The site on Drosophila melanogaster low molecular weight phosphotyrosine protein phosphatase 2 (primo-2) poses a mixed chemical problem. It consists mostly of loops in which aromatic rings lie beside acidic side chains, so a binder has to cover the rings without stranding the carboxylates away from water or polar partners.

Target sequence: MGKRSQKSSVLMVCVGNLCRSPIAEAVMRDLVARAGLQGEWHVESAGIEDWHSGHQPDERALNVLARHNIEYNGKARVLAPEDFLEFDYIFAMDLSNLAALRRMAPKGTTAKLLILGNFGLKPDERIIEDPYYDIGEASFEEIYRQCSIACRNFLKQARLKQIM

Starting nanobody (VHH): EVQLVESGGGLVQPGGSLTLSCAASGSTFSIYALAWYRQAPGKKRELVAGITSGGRTVYMDSVKGRFTISRDNAKNSVYLQMNSLRAEDTAVYYCAAHTWYEPYGRLDYWGQGTLVTVSS

Backbone model:
Amino acid sequence: MGKRSQKSSVLMVCVGNLCRSPIAEAVMRDLVARAGLQGEWHVESAGIEDWHSGHQPDERALNVLARHNIEYNGKARVLAPEDFLEFDYIFAMDLSNLAALRRMAPKGTTAKLLILGNFGLKPDERIIEDPYYDIGEASFEEIYRQCSIACRNFLKQARLKQIM
Amino acid sequence: EVQLVESGGGLVQPGGSLTLSCAASGSTFSIYALAWYRQAPGKKRELVAGITSGGRTVYMDSVKGRFTISRDNAKNSVYLQMNSLRAEDTAVYYCAAHTWYEPYGRLDYWGQGTLVTVSS
């Protein structure tokens, strides 16, 4: 069964769906809402590994989002083969994520597999680094900044139909 | 509920080697992400190396190629092999275990630390 929605669809992916991809999802969804595009865009996130399916995000991610007035109620889920056929864009946070996506992609994959940070970030900031082992919230705030720039740039390009 | 005990610290000359060990009691290590952090006097505690429950590793740039993290789930232990030691590696080294527990979210356990001094 193919897609039933006319919406453009975005899946944000990191390893565990606890730290980076929930921030990216929340930021993208907030940008879509502020632009009045909720009827045209669908946004989710998922993890490469299923270690934490059903868990809320890392508290530090939720705290950063709350400081920027973004509420997030999503739970971690694992990436499924169907996602590669149902989403238009699947975003990796880093090169390891992208490599995993390419290995997992089934024959007939229609999704574009992209690095989120390639949209508008300077070359030395394009990798959105895994903050799991970091102490405190500073790296989560940096991830929020990176996601804000990248999601805004991507949305602009997508609306001008310039995504390759 | 998980207790972590580091060992293997000490005085070593520049260029020398040292192996840090961390043993856990109270729980099976296999579900934890494990890491070594260090804190030099006057500095913030920083990640040195980490290893996921699935075995993927991460290293801070200044130790890549010199330090190796490994785990032995049967012995509930994590190790840090430190080679080609430099004066700037002098710090208290801490073992940490990170896990996710459904009703409480993320849980972090810390050891008490072991001192490594690199001095000529």

Residues are numbered sequentially along each chain, not by an antibody scheme. All structures and effects on binding are computed, not measured. The starting nanobody, which has no reliable predicted placement on the target, is the first parent, meaning the best design so far.

The first variant combines Val58Arg in CDR2 with Tyr101Ser and Gly105Ser in CDR3, and it ranks as poorly as the parent. A positive charge might be expected to suit this acidic surface, but neither design docks convincingly, so there are no contacts to compare.

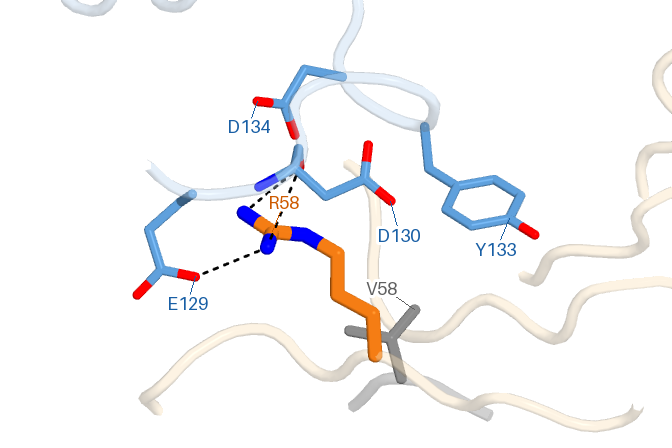
Val58Arg, with the old side chain in gray, the new one in orange, and target Glu129, Asp130, Tyr133 and Asp134 in blue. Throughout, dashed lines are the polar contacts of just the one model drawn; the text follows the consensus of the predictions, so the two can differ.

Pairing Val58Arg with Leu34Met in CDR1 and Tyr104Ser in CDR3 is predicted to be neutral. The binding mode remains undefined, suggesting that arginine at binder position 58 is not enough to establish one.

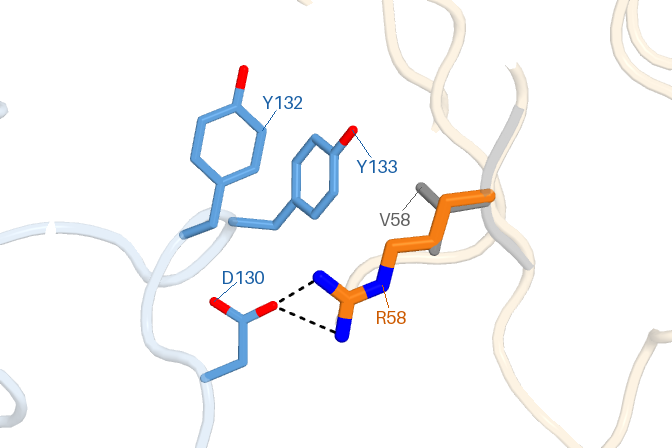
Val58Arg near target Asp130, Tyr132 and Tyr133, with the old binder superimposed on the new pose.

His98Tyr, Tyr101Ser and Leu107Thr, all in CDR3, leave the ranking equally poor. Redistributing aromatic and small polar side chains along this loop yields no credible complex, and the starting design remains the parent.

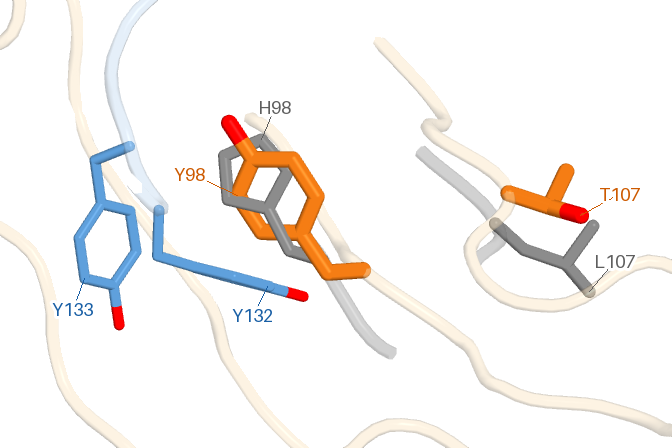
His98Tyr and Leu107Thr with target Tyr132 and Tyr133.

The variant with Ser30Arg in CDR1 and Arg56Tyr and Val58Arg in CDR2 ranks far higher, and a defined interface appears. Binder Arg30 lies against target Trp51, while binder Tyr56 covers target Val15, Ile48, Glu49 and Ala100, a largely nonpolar patch suited to a ring. Binder Arg58 rests against target Asp130 and Tyr133, hydrogen-bonds to the Asp130 backbone and forms a salt bridge with Asp134. Since Val58Arg did not rescue earlier variants, one or both of its companions probably matter, but their shares cannot be separated. All three changes are carried forward.

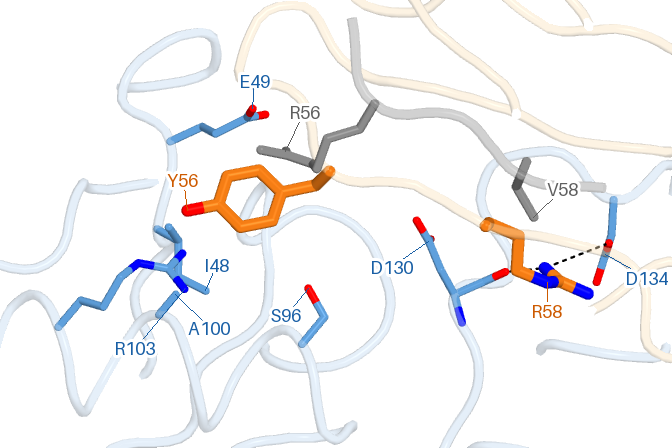
Arg56Tyr and Val58Arg with target Ile48, Glu49, Ala100, Asp130 and Asp134.

With Ser53Tyr in CDR2 and Tyr104Ser, the nanobody is predicted to bind worse. Binder Ser53 only grazes target Glu49 and Trp51, whereas the tyrosine settles against Trp51; binder position 104 makes no consistent contact in either form. Binder Trp100 loses its own contact with Trp51, so the new ring may displace a more useful one. Contacts also appear with target Tyr132, Tyr133 and Arg103, however, which leaves the cause uncertain. Neither change is kept.

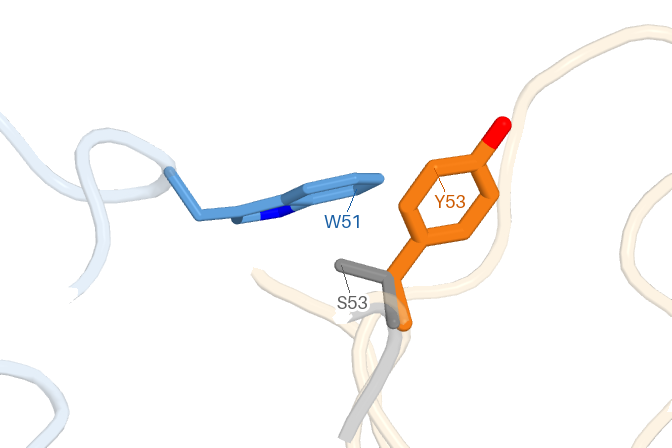
Ser53Tyr beside target Trp51.

The single CDR3 change Arg106Ile has a strongly negative predicted effect. In the parent, binder Arg106 lies against target Tyr132 and hydrogen-bonds to its backbone, despite the like charge of target Arg60 nearby. Isoleucine is shorter and its side chain cannot donate a hydrogen bond, and with it the nanobody no longer docks reliably. The reach and polar tip of arginine therefore seem to outweigh any repulsion, and it is retained.

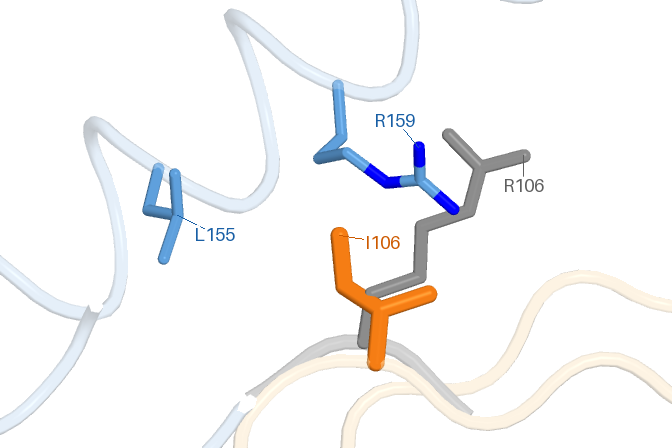
Arg106Ile with target Leu155 and Arg159, the old binder superimposed on the new pose.

Phe29Val in CDR1 together with Tyr101Ser is predicted to be beneficial. Neither position contacts the target consistently, before or after. Elsewhere, binder framework residues Tyr37 and Arg45 gain packing against target Tyr133 and Ile135, respectively. Smaller side chains may let the loops settle differently, but this is an inference, and neither change can be credited alone. This variant becomes the parent.

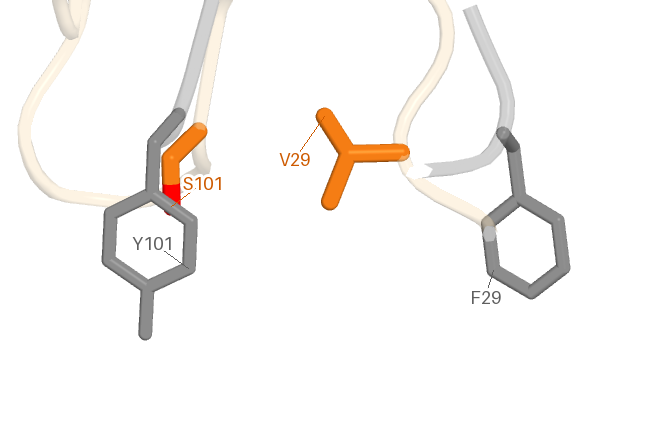
Phe29Val and Tyr101Ser, with no target residue near enough to be drawn.

Combining the reversion Tyr56Arg with Tyr104Ser gives a variant that probably ranks lower. Binder Arg56 still touches target Val15 and forms a salt bridge with Glu49, but leaves Ile48 and Ala100. Binder Ser104 only brushes target Gln56 and Glu59. Among other shifts, binder Arg30 loses target Trp51, and binder Tyr32 exchanges target Glu49 and Tyr132 for His55. These losses may outweigh the gains, and the parent stands.

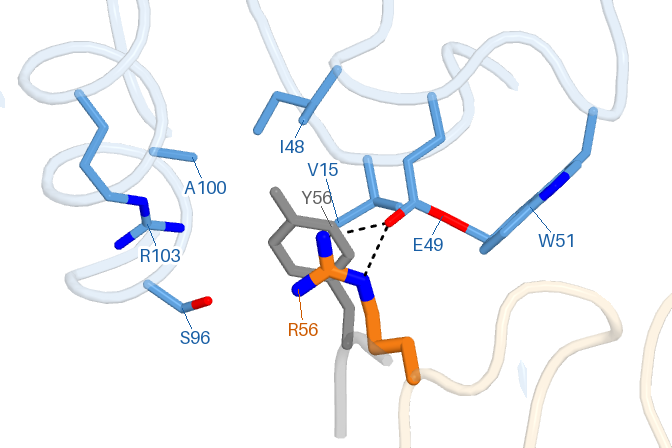
Tyr56Arg with target Val15, Ile48, Glu49, Trp51 and Ala100.

Arg58Lys alone ranks slightly higher. Binder Lys58 preserves the hydrogen bond to the target Asp130 backbone and the contact with Tyr133, while giving up packing against Asp130 and the salt bridge to Asp134. That salt bridge thus appears dispensable, although the contacts do not explain the small gain. Lysine passes into the parent.

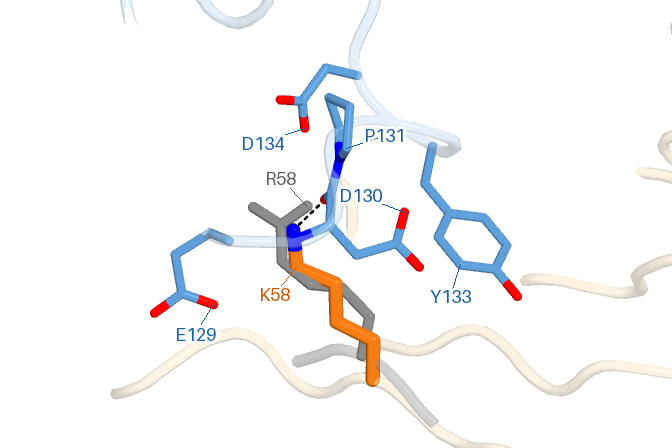
Arg58Lys with target Glu129, Asp130, Pro131, Tyr133 and Asp134.

The predicted effect of Tyr56Arg with Leu107Thr is about neutral. The broad packing of binder Tyr56 gives way to a salt bridge with target Glu49, which loses its hydrogen bonds from binder Thr52 and the Gly54 backbone. One way of satisfying the carboxylate may simply replace another. Binder position 107 has no lasting contact with either side chain, and the parent is unchanged.

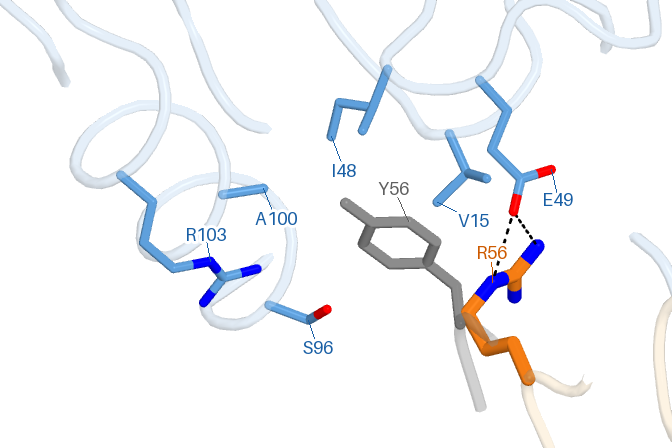
Tyr56Arg with target Val15, Ile48, Glu49, Ser96, Ala100 and Arg103.

A variant carrying Gly54Ser and Tyr56Arg in CDR2 and Met60Ala in the framework ranks about level with the parent. Binder Ser54 hydrogen-bonds to target Glu49, as the glycine backbone did, and binder Arg56 adds a salt bridge to it. The hydrogen bond from binder Thr52 disappears, as does packing against target Ile48 and Ala100, so gains and losses plausibly cancel. Binder position 60 stays outside the interface. None of the changes is adopted.

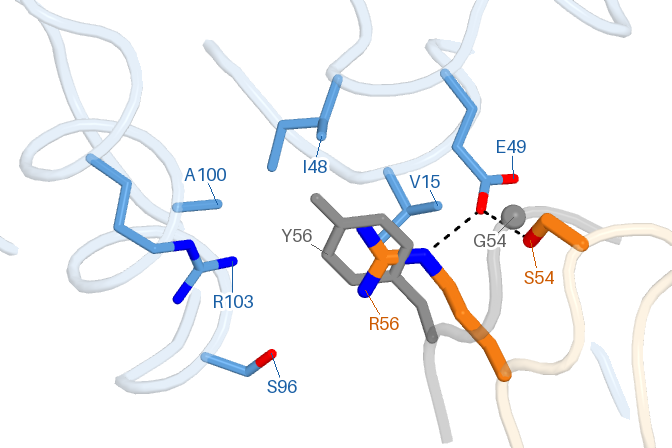
Tyr56Arg and Gly54Ser with target Val15, Ile48, Glu49 and Ala100.

Ser53Tyr plus Tyr56Arg is predicted to bind about as well as the parent, which is retained. Binder Tyr53 only skims target Trp51 here, yet binder Trp100 again loses that contact. Binder Arg56 pairs with target Glu49 while the hydrogen bonds from binder Thr52 and Gly54 are lost. New packing of binder Ala33 against target Tyr132, and of binder Trp110 against target Ile135, may compensate.

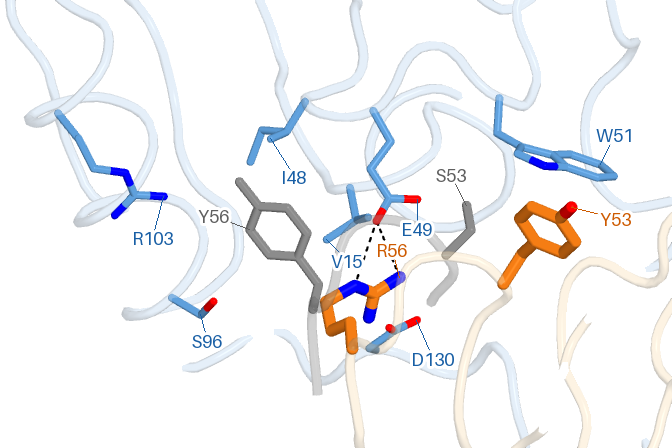
Tyr56Arg and Ser53Tyr with target Val15, Ile48, Glu49 and Trp51.

Tyr32Thr in CDR1 with Ser53His is predicted to be strongly deleterious, and both are discarded. Binder Tyr32 lies against target Trp51, His52 and Tyr132 and hydrogen-bonds to Glu49. Threonine keeps those aromatic neighbors and hydrogen-bonds to Trp51 and His52, but no longer to Glu49. Binder His53 meets target Trp51, binder Gly54 loses its bond to target Glu49, and binder Tyr56 shifts from target Ile48 and Glu49 toward Asp94 and Ser96. Removal of the large ring, added bulk at position 53, or both may unseat CDR2.

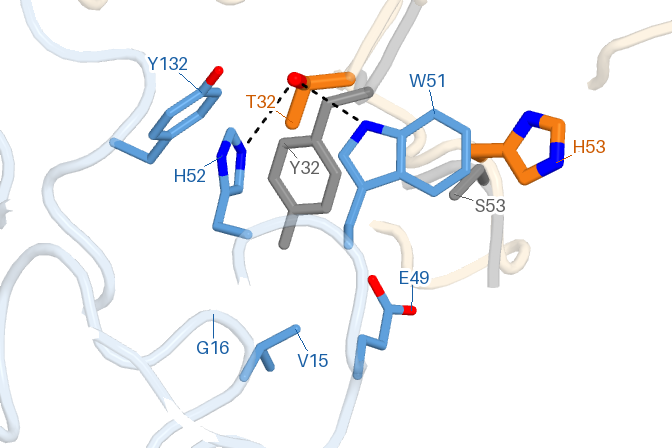
Tyr32Thr and Ser53His with target Glu49, Trp51, His52 and Tyr132.

Tyr56Arg and Tyr104Ser, now made in the parent carrying Lys58, are predicted to be roughly neutral and are not kept. Binder Arg56 again touches target Val15 and pairs with Glu49, and binder Ser104 remains marginal. This time binder Thr52 and Gly54 lose their hydrogen bonds, but Arg30 and Tyr32 keep their contacts, which may explain the apparently milder result.

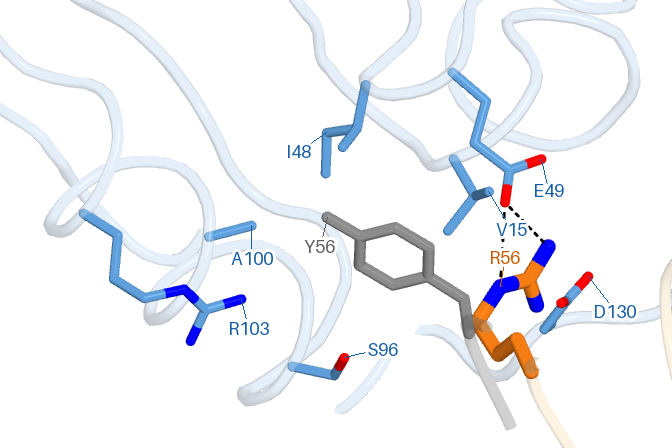
Tyr56Arg with target Val15, Ile48, Glu49, Ala100 and Asp130.

The best design overall carries Phe29Val, Ser30Arg, Arg56Tyr, Val58Lys and Tyr101Ser. It ranks far higher than the starting nanobody, and its interface is predicted with confidence.

Final sequence: EVQLVESGGGLVQPGGSLTLSCAASGSTVRIYALAWYRQAPGKKRELVAGITSGGYTKYMDSVKGRFTISRDNAKNSVYLQMNSLRAEDTAVYYCAAHTWSEPYGRLDYWGQGTLVTVSS

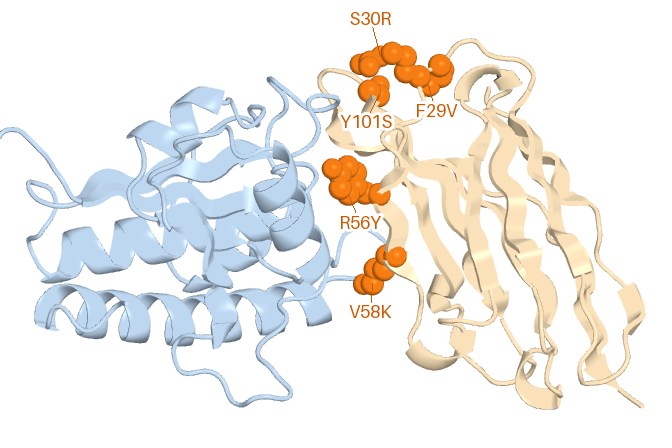
The final complex, with the target in pale blue, the binder in pale orange and side chains that differ from the start as orange spheres.

The predictions favor a binder that covers both aromatic loops of the site and supplies polar partners alongside. Binder Arg30, Tyr32 and Trp100 surround target Trp51, while binder Tyr32, Thr52 and the Gly54 backbone satisfy target Glu49. Target Tyr133 rests against binder Ala33, Ala35, Tyr37, Leu47 and His98, so the framework shares the interface with the CDRs. Long cationic side chains at binder positions 58 and 106 reach the target backbone. Lysine is slightly preferred to arginine at 58, and Arg106, which also pairs with target Asp58 in the final model, has the clearest individual support. Binder position 56 suits tyrosine, although an arginine paired with target Glu49 ranks similarly once Lys58 is present. Smaller residues at binder positions 29 and 101 are favored as a pair. The predictions argue against isoleucine at binder position 106 and against shrinking Tyr32 while enlarging Ser53, and no variant with a ring at position 53 ranks above its parent.